# Fitting an antibody to the charged surface of a HicA toxin

A surface that mixes acidic, basic and nonpolar groups poses a problem of placement: a side chain that complements one residue may repel its neighbor. This site, on a HicA-family addiction module toxin from the Terrabacteria group, combined helices and loops of that character. The binder was an antibody Fv.

Target sequence: MAQRPKRATGRQLVRALERLGWRVDRTKGSHHIMRHPEFRRTTLSIPVHGNQALPIGTLMNILKDAQVDVERFNELV

Starting design: VH: EVQLVESGGGLVQPGGSLRLSCAASGFYFEFYDMVWVRQAPGKGLEWVAFIRAFDGSTYYADTMKGRFTISRDNSKNTLYLQMNSLRAEDTAVYYCTRIGGFGLQSDVWGQGTLVTVSS VL: DIQMTQSPSSLSASVGDRVTITCSASSSVSYVYWYQQKPGKSPKPWIYRTSSLASGVPSRFSGSGSGTDFTLTISSLQPEDFATYYCQHEYRGRVTFGQGTKVEIK

Computed backbone of the complex, before any changes:
């Protein structure tokens, strides 16, 4: 079945990425800056705005940068 | 370099048991889902078992269910396949694979280890 | 459980031919993944998410499809393309391979 990503808040995305080994390195304003020990040249910037869901384009760009398939993401949220 | 190396294959009689090992190196093993895939001589690829990284859940092809057990030891960077009640049709090269890119594809494969079930 | 059926099981073609391999799923799937395997070697990732070529895969290869029907196409077959090609899908930990398509060069 072709899948769209589940709607998710920034906090939910951070939690999903942590399950894959990403770690919050620091916060910068409303953004959580994440790094992964195996992708040392990549940082992710995750907007966290309370219970507000991420715009789908922002979510998809972050998943692309993290190399996470939508189906995998949907299993983690 | 990212590497998977299978071991433990060999000749075994029907009804016997074998334990396969897969040594992983060059990546953080504990973050990756892992899969066993087998290939009988001259035949296609057949999925055997899957183990999920974050919660350890396991899944098996229906024909192996109850006879084979996939497990992992993250402290040793090793994936295992316990094979019991072996049959002639279990004769195959067994591959260890990693699900890569945080996705759904086996992106790294070992060289395989041959299991021959014969009297 | 989703079955993946490849067609043809084998084919023989000349250098320069256009070759198409199909993979049909028993129910709708989001993506399929393709592997190339040469005799005596482990399979290699070839096409990701239906249509994205893996690193190092020549541009003569392409993948397409949606729903239940997917294809791998070689626009101009080369001698190094003889191999067996497998499609694959995974859903909630259950992995399914097609039976493979052997491509032979005359």
């Amino acid at each position: 079945m072709a899948q769209r990503p589940k709607r998710a808040t920034g906090r939910q995305l951070v939690r999903a990425l942590e399950r894959l080994g990403w770690r919050v390195d620091r916060t910068k304003g409303s953004h959580h800056i994440m790094r992964h020990p195996e992708f040392r040249r990549t940082t992710l910037s995750i907007p966290v705005h309370g219970n507000q869901a991420l715009p789908i384009g922002t979510l998809m760009n972050i998943l692309k940068d993290a190399q996470v398939d939508v189906e995998r993401f949907n299993e983690l949220v | 370099e990212v590497q998977l190396v299978e071991s433990g294959g060999g000749l075994v009689q029907p009804g016997g048991s074998l334990r396969l090992s897969c040594a992983a190196s060059g990546f953080y093993f504990e973050f990756y889902d892992m899969v066993w895939v087998r290939q009988a001589p001259g035949k296609g690829l057949e999925w055997v078992a899957f183990i999920r990284a974050f919660d350890g859940s396991t899944y098996y092809a229906d024909t192996m269910k109850g006879r084979f057990t996939i497990s992992r030891d993250n402290s040793k960077n090793t994936l295992y396949l316990q094979m019991n009640s072996l049959r002639a049709e279990d004769t195959a090269v067994y591959y260890c694979t990693r699900i890569g890119g945080f996705g759904l594809q086996s992106d790294v494969w070992g060289q395989g280890t041959l299991v021959t079930v014969s009297s | 459980d989703i079955q993946m059926t490849q067609s043809p099981s084998s084919l023989s073609a000349s250098v320069g031919d256009r070759v198409t391999i199909t993979c049909s799923a028993s129910s709708s799937v989001s993506y399929v993944y393709w592997y190339q395997q040469k005799p005596g070697k482990s399979p290699k990732p070839w096409i990701y998410r239906t249509s994205s070529l893996a690193s190092g895969v020549p541009s003569r290869f392409s993948g397409s499809g949606s729903g239940t029907d997917f294809t791998l196409t070689i626009s101009s077959l080369q001698p190094e393309d003889f191999a067996t090609y497998y499609c694959q899908h995974e859903y909630r930990g259950r992995v399914t391979f097609g039976q493979g398509t052997k491509v032979e060069i005359k």

All structures and binding outcomes here came from computation rather than experiment. Numbering runs sequentially along each chain. Antibody residues are marked heavy or light, and their contact partners belong to the target.

## 1. Heavy Ile99

Swapping heavy isoleucine 99 to leucine was predicted to destabilize the complex relative to the starting design. The isoleucine, in CDR-H3, had no steady target contact, and the variant could not be placed confidently. The contacts did not explain the loss.

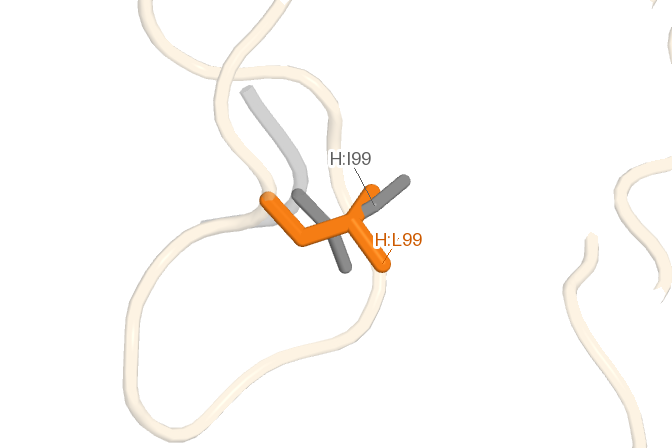
Heavy isoleucine 99 to leucine, old side chain gray and new orange, with no target residue (blue in later close-ups) near enough to draw. In every panel, a dashed line is a polar contact in that particular model; the discussion ignores those that don't recur across predictions.

## 2. Light Tyr33

With light tyrosine 33 changed to glutamine, the antibody was predicted to bind more weakly. This CDR-L1 tyrosine had hydrogen-bonded to Asp69. Glutamine's shorter reach may have hurt, but its binding pose was uncertain.

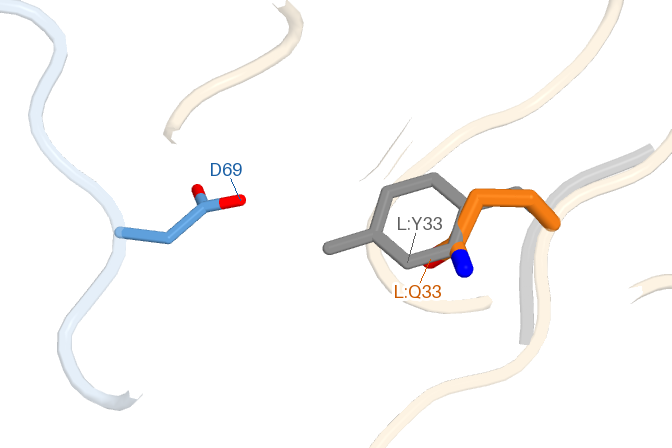
Light tyrosine 33 to glutamine, overlaid on the earlier pose beside target Asp69.

## 3. Heavy Phe54 and Gly103, light Arg49

Heavy phenylalanine 54 to tyrosine, heavy glycine 103 to tyrosine and light arginine 49 to tyrosine together were predicted to destabilize the complex. Heavy Phe54 had rested against Arg19 and Leu76, while heavy Gly103 only grazed the target. Light Arg49 had formed a salt bridge with Asp69, which tyrosine cannot do. No reliable pose emerged, and no single swap could be blamed.

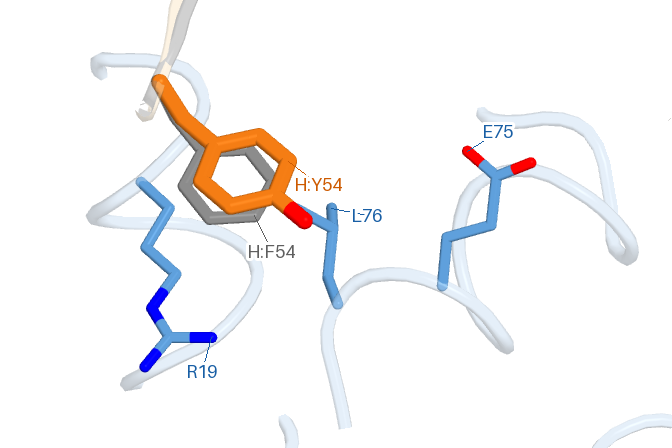
Heavy phenylalanine 54 to tyrosine, overlaid on the earlier pose near target Arg19, Glu75 and Leu76.

## 4. Light Ser30

Weaker binding was predicted for light serine 30 to proline. The serine had hydrogen-bonded to Glu71 and the backbone of Met1 and Gln3. Proline lacks both a hydroxyl and a backbone NH, a plausible cause, although the variant's placement was unresolved.

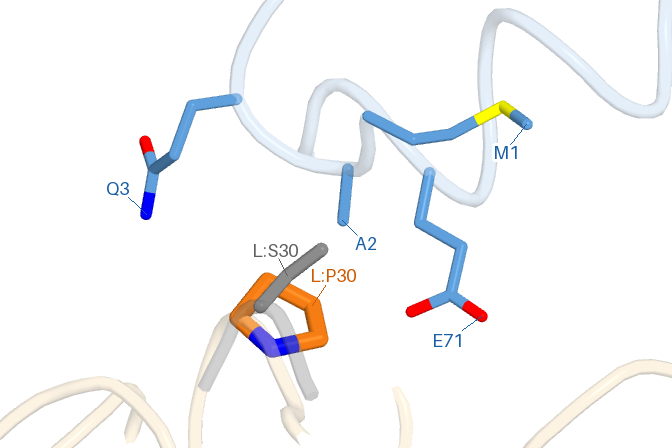
Light serine 30 to proline, with target Met1, Ala2, Gln3 and Glu71.

## 5. Heavy Gly103, light Glu90 and Arg92

Heavy glycine 103 to asparagine, light glutamate 90 to tyrosine and light arginine 92 to lysine were jointly predicted to stabilize the complex greatly. All were carried forward.

In CDR-L3, light Glu90 had sat near the like-charged Glu75, whereas tyrosine lay against that residue and hydrogen-bonded to it. Light Lys92 made a backbone hydrogen bond with Glu75, which the arginine had only brushed. Heavy Asn103 stayed marginal. Replacing repulsion with a hydrogen bond probably helped, but no swap was isolated.

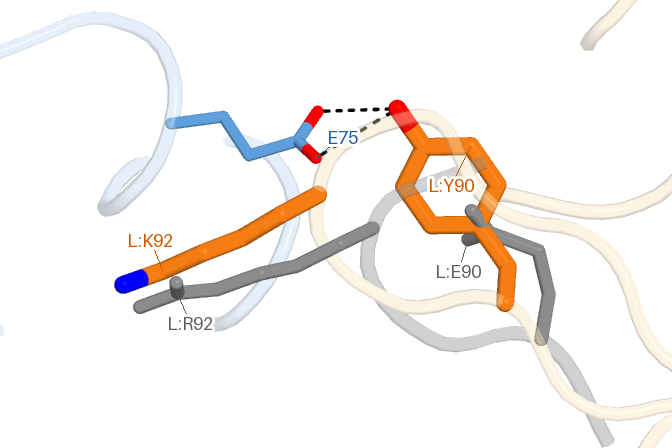
Light glutamate 90 to tyrosine and arginine 92 to lysine, beside target Glu75.

## 6. Heavy Phe31

Compared with the best design so far, heavy phenylalanine 31 to glutamine was predicted to bind more weakly. The CDR-H1 ring had covered Leu20, Gly21, His36 and Pro37, but glutamine retained only Gly21. This patch seemed to favor a broad nonpolar face.

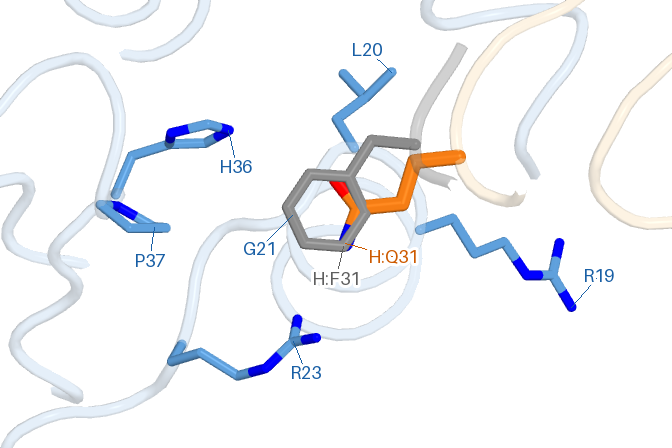
Heavy phenylalanine 31 to glutamine, near target Leu20, Gly21, His36 and Pro37.

## 7. Heavy Leu104

Heavy leucine 104 to valine left predicted stability about the same and was not kept. Leucine had leaned on Glu71 and Arg72, which the shorter valine scarcely reached. That packing apparently contributed little.

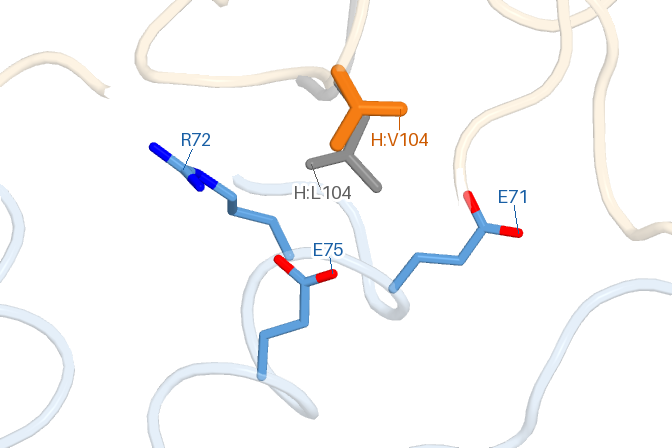
Heavy leucine 104 to valine, with target Glu71, Arg72 and Glu75.

## 8. Heavy Arg52

The swap of heavy arginine 52 to alanine was predicted to destabilize the complex severely. The CDR-H2 arginine's salt bridge with Glu75 vanished, and alanine made no steady contact. Heavy Phe54 also slipped off Leu76. The long, charged side chain looked like an anchor.

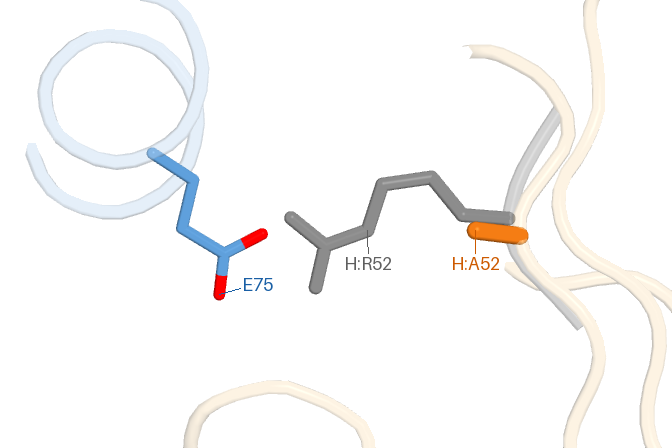
Heavy arginine 52 to alanine, opposite target Glu75.

## 9. Light Tyr31

Changing light tyrosine 31 to arginine was predicted to tighten binding, and the swap joined the best design so far. Tyrosine had simply lain against Glu71, whereas arginine formed salt bridges with Asp69 and Glu71. A positive charge likely suited these clustered carboxylates better than a neutral ring.

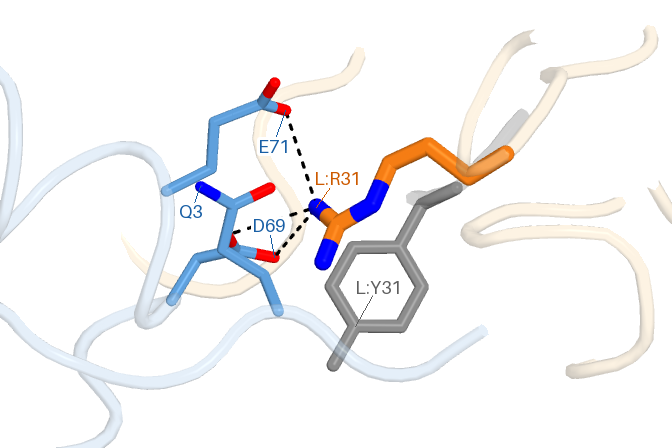
Light tyrosine 31 to arginine, with target Gln3, Asp69 and Glu71.

## 10. Heavy Phe31 and Phe102, light Tyr90

Much weaker binding was predicted for heavy phenylalanine 31 to isoleucine, heavy phenylalanine 102 to isoleucine and light tyrosine 90 to phenylalanine combined. The swaps removed the heavy-chain rings on the Leu20 patch and Gln67, plus the light-chain tyrosine's hydroxyl, a natural donor to Glu75. Any of these could have mattered, and the model offered no trustworthy pose.

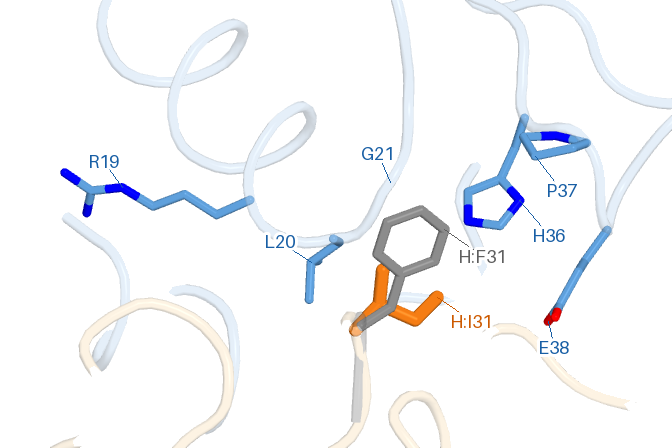
Heavy phenylalanine 31 to isoleucine, near target Leu20, Gly21, His36 and Pro37.

## 11. Heavy Phe54

Heavy phenylalanine 54 to valine was predicted to destabilize the complex. Valine still touched Arg19 and Leu76, so the contacts alone did not account for this. A flat ring may cover them more fully than a small branched group.

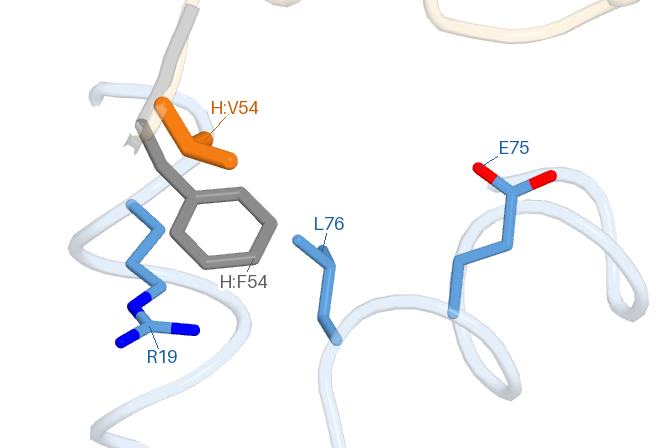
Heavy phenylalanine 54 to valine, with target Arg19, Glu75 and Leu76.

## 12. Heavy Tyr28 and Asp33, light Lys92

A variant carrying heavy tyrosine 28 to phenylalanine, heavy aspartate 33 to asparagine and light lysine 92 to arginine was predicted to bind far more weakly. Heavy Tyr28 had contacted Pro37 and Glu38, and light Lys92 had contacted Glu75. Heavy Asp33, although close to the like-charged Glu75, had formed a salt bridge with Arg72. Neutralizing it may have been costly, but the pose was doubtful and the swaps were not separated.

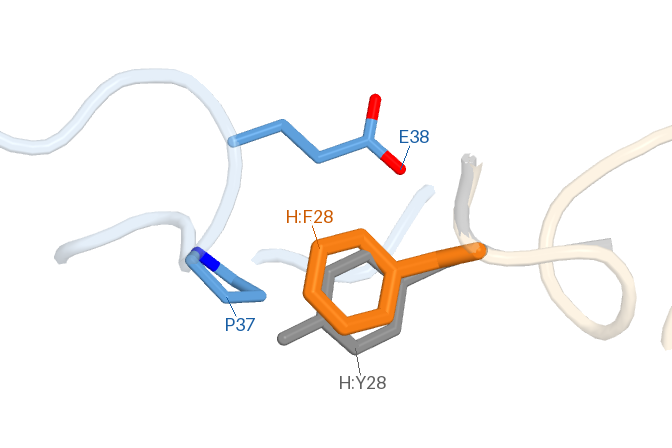
Heavy tyrosine 28 to phenylalanine, beside target Pro37 and Glu38.

## 13. Heavy Gly101

Heavy glycine 101 to asparagine was predicted to stabilize the complex substantially and was carried forward. Glycine had only skimmed the target. Asparagine hydrogen-bonded to Arg72 and paired backbone to backbone with Asp69, while light Arg31 lost its Glu71 salt bridge. The amide offered a polar partner without adding charge, and it may also have steadied CDR-H3.

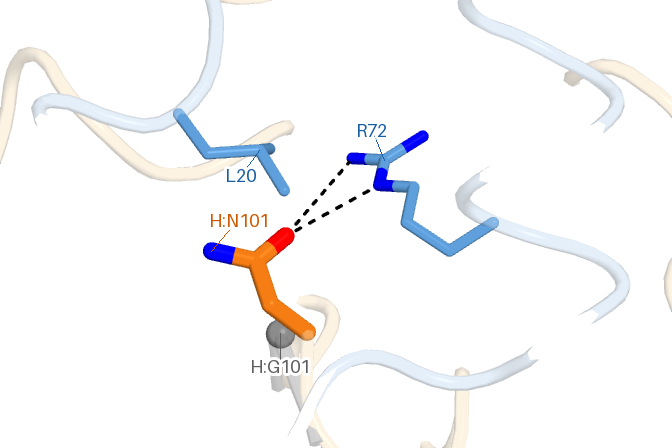
Heavy glycine 101 to asparagine, with target Leu20 and Arg72.

## 14. Heavy Phe31, Tyr32 and Arg52

In the heavy chain, phenylalanine 31 to tyrosine, tyrosine 32 to phenylalanine and arginine 52 to asparagine together were predicted to weaken binding. Heavy Tyr31 left His36 and Pro37 and touched Arg19. Heavy Phe32, lacking a hydroxyl, lost Glu38. Heavy Asn52 gave up the Glu75 salt bridge, and light Tyr90 also let go of that residue. These losses probably outweighed light Arg31's restored bridge to Glu71.

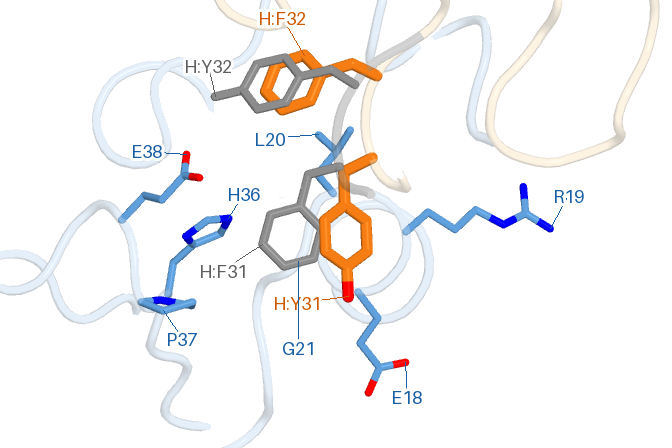
Heavy phenylalanine 31 to tyrosine and tyrosine 32 to phenylalanine, near target Arg19, Leu20, His36 and Glu38.

## 15. Heavy Tyr28

Predicted binding was essentially unchanged by heavy tyrosine 28 to histidine, so tyrosine stayed. Histidine preserved the packing on Pro37 and Glu38 and the backbone hydrogen bond to Glu38. Its added hydrogen bond to Glu38 brought no evident gain, perhaps because water competes for such partners.

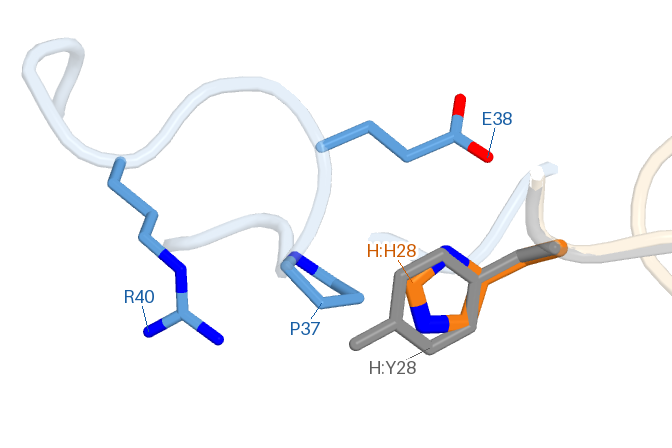
Heavy tyrosine 28 to histidine, with target Pro37, Glu38 and Arg40.

## 16. Heavy Tyr32 and Arg52, light Ser30

Heavy tyrosine 32 to arginine, heavy arginine 52 to lysine and light serine 30 to leucine were predicted, as a set, to destabilize the complex sharply. Despite its complementary charge, heavy Arg32 hardly reached Glu38, the tyrosine's hydrogen-bond partner. Heavy Lys52 kept the Glu75 salt bridge, and light Leu30 traded a hydrogen bond with Gln3 for packing. Heavy Phe31 lost His36 and Pro37, and heavy Asn101 lost its backbone bond to Asp69, suggesting a wider disturbance that no single swap could be assigned.

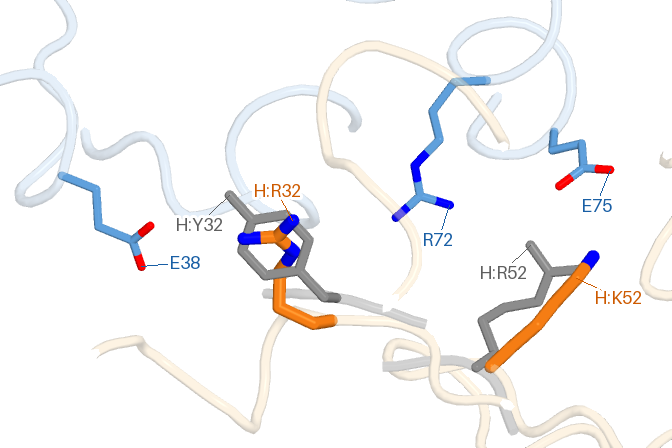
Heavy arginine 52 to lysine and tyrosine 32 to arginine, with target Glu38, Arg72 and Glu75.

## 17. Heavy Phe27

Heavy phenylalanine 27 to tyrosine made no appreciable difference to predicted stability and was dropped. Both rings only grazed Glu38, and the hydroxyl found no target partner.

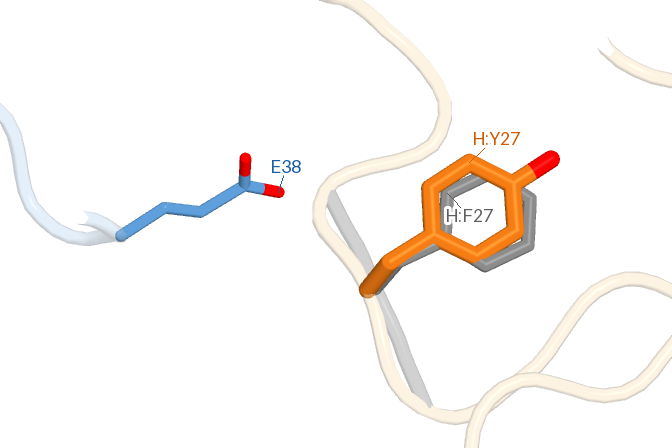
Heavy phenylalanine 27 to tyrosine, near target Glu38.

## What the target favored

The best design overall came from trial 13 and carried heavy Asn101 and Asn103 with light Arg31, Tyr90 and Lys92. It had a confidently modelled interface and was predicted to bind far more tightly than the start.

Final design: VH: EVQLVESGGGLVQPGGSLRLSCAASGFYFEFYDMVWVRQAPGKGLEWVAFIRAFDGSTYYADTMKGRFTISRDNSKNTLYLQMNSLRAEDTAVYYCTRIGNFNLQSDVWGQGTLVTVSS VL: DIQMTQSPSSLSASVGDRVTITCSASSSVSRVYWYQQKPGKSPKPWIYRTSSLASGVPSRFSGSGSGTDFTLTISSLQPEDFATYYCQHYYKGRVTFGQGTKVEIK

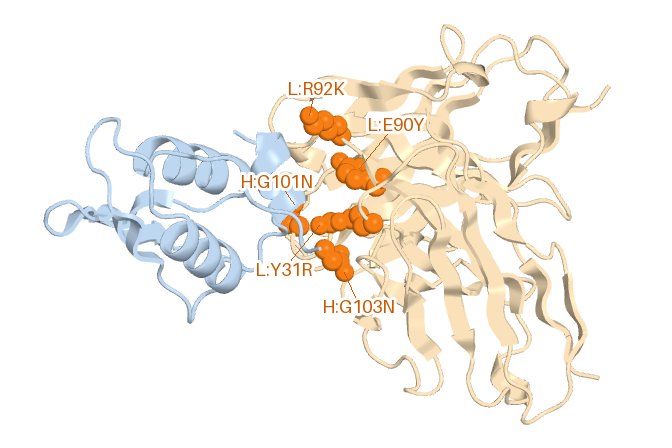
The final complex, with the target pale blue, the antibody pale orange and side chains changed from the start as orange spheres.

The predictions favored positive charges and hydrogen-bond donors facing the target's acidic residues. Light Arg31 and Arg49 bridged to Asp69, while heavy Arg52 and light Tyr90 held Glu75. The intervening Arg72 was met by an amide at heavy 101 and a carboxylate at heavy 33.

Elsewhere, the modelled interface favored rings: heavy Phe31 over Leu20, Gly21, His36 and Pro37, heavy Phe54 on Arg19, and heavy Tyr32 bonding to Glu38. Heavy 28 tolerated histidine, heavy 27 tyrosine and heavy 104 valine.

The predictions argued against stripping heavy Arg52, replacing the rings at heavy 31, heavy 54 or light 33 with smaller groups, and putting proline at light 30 or leucine at heavy 99. Less certainly, since it was only replaced alongside other swaps, they disfavored an acid at light 90 facing Glu75.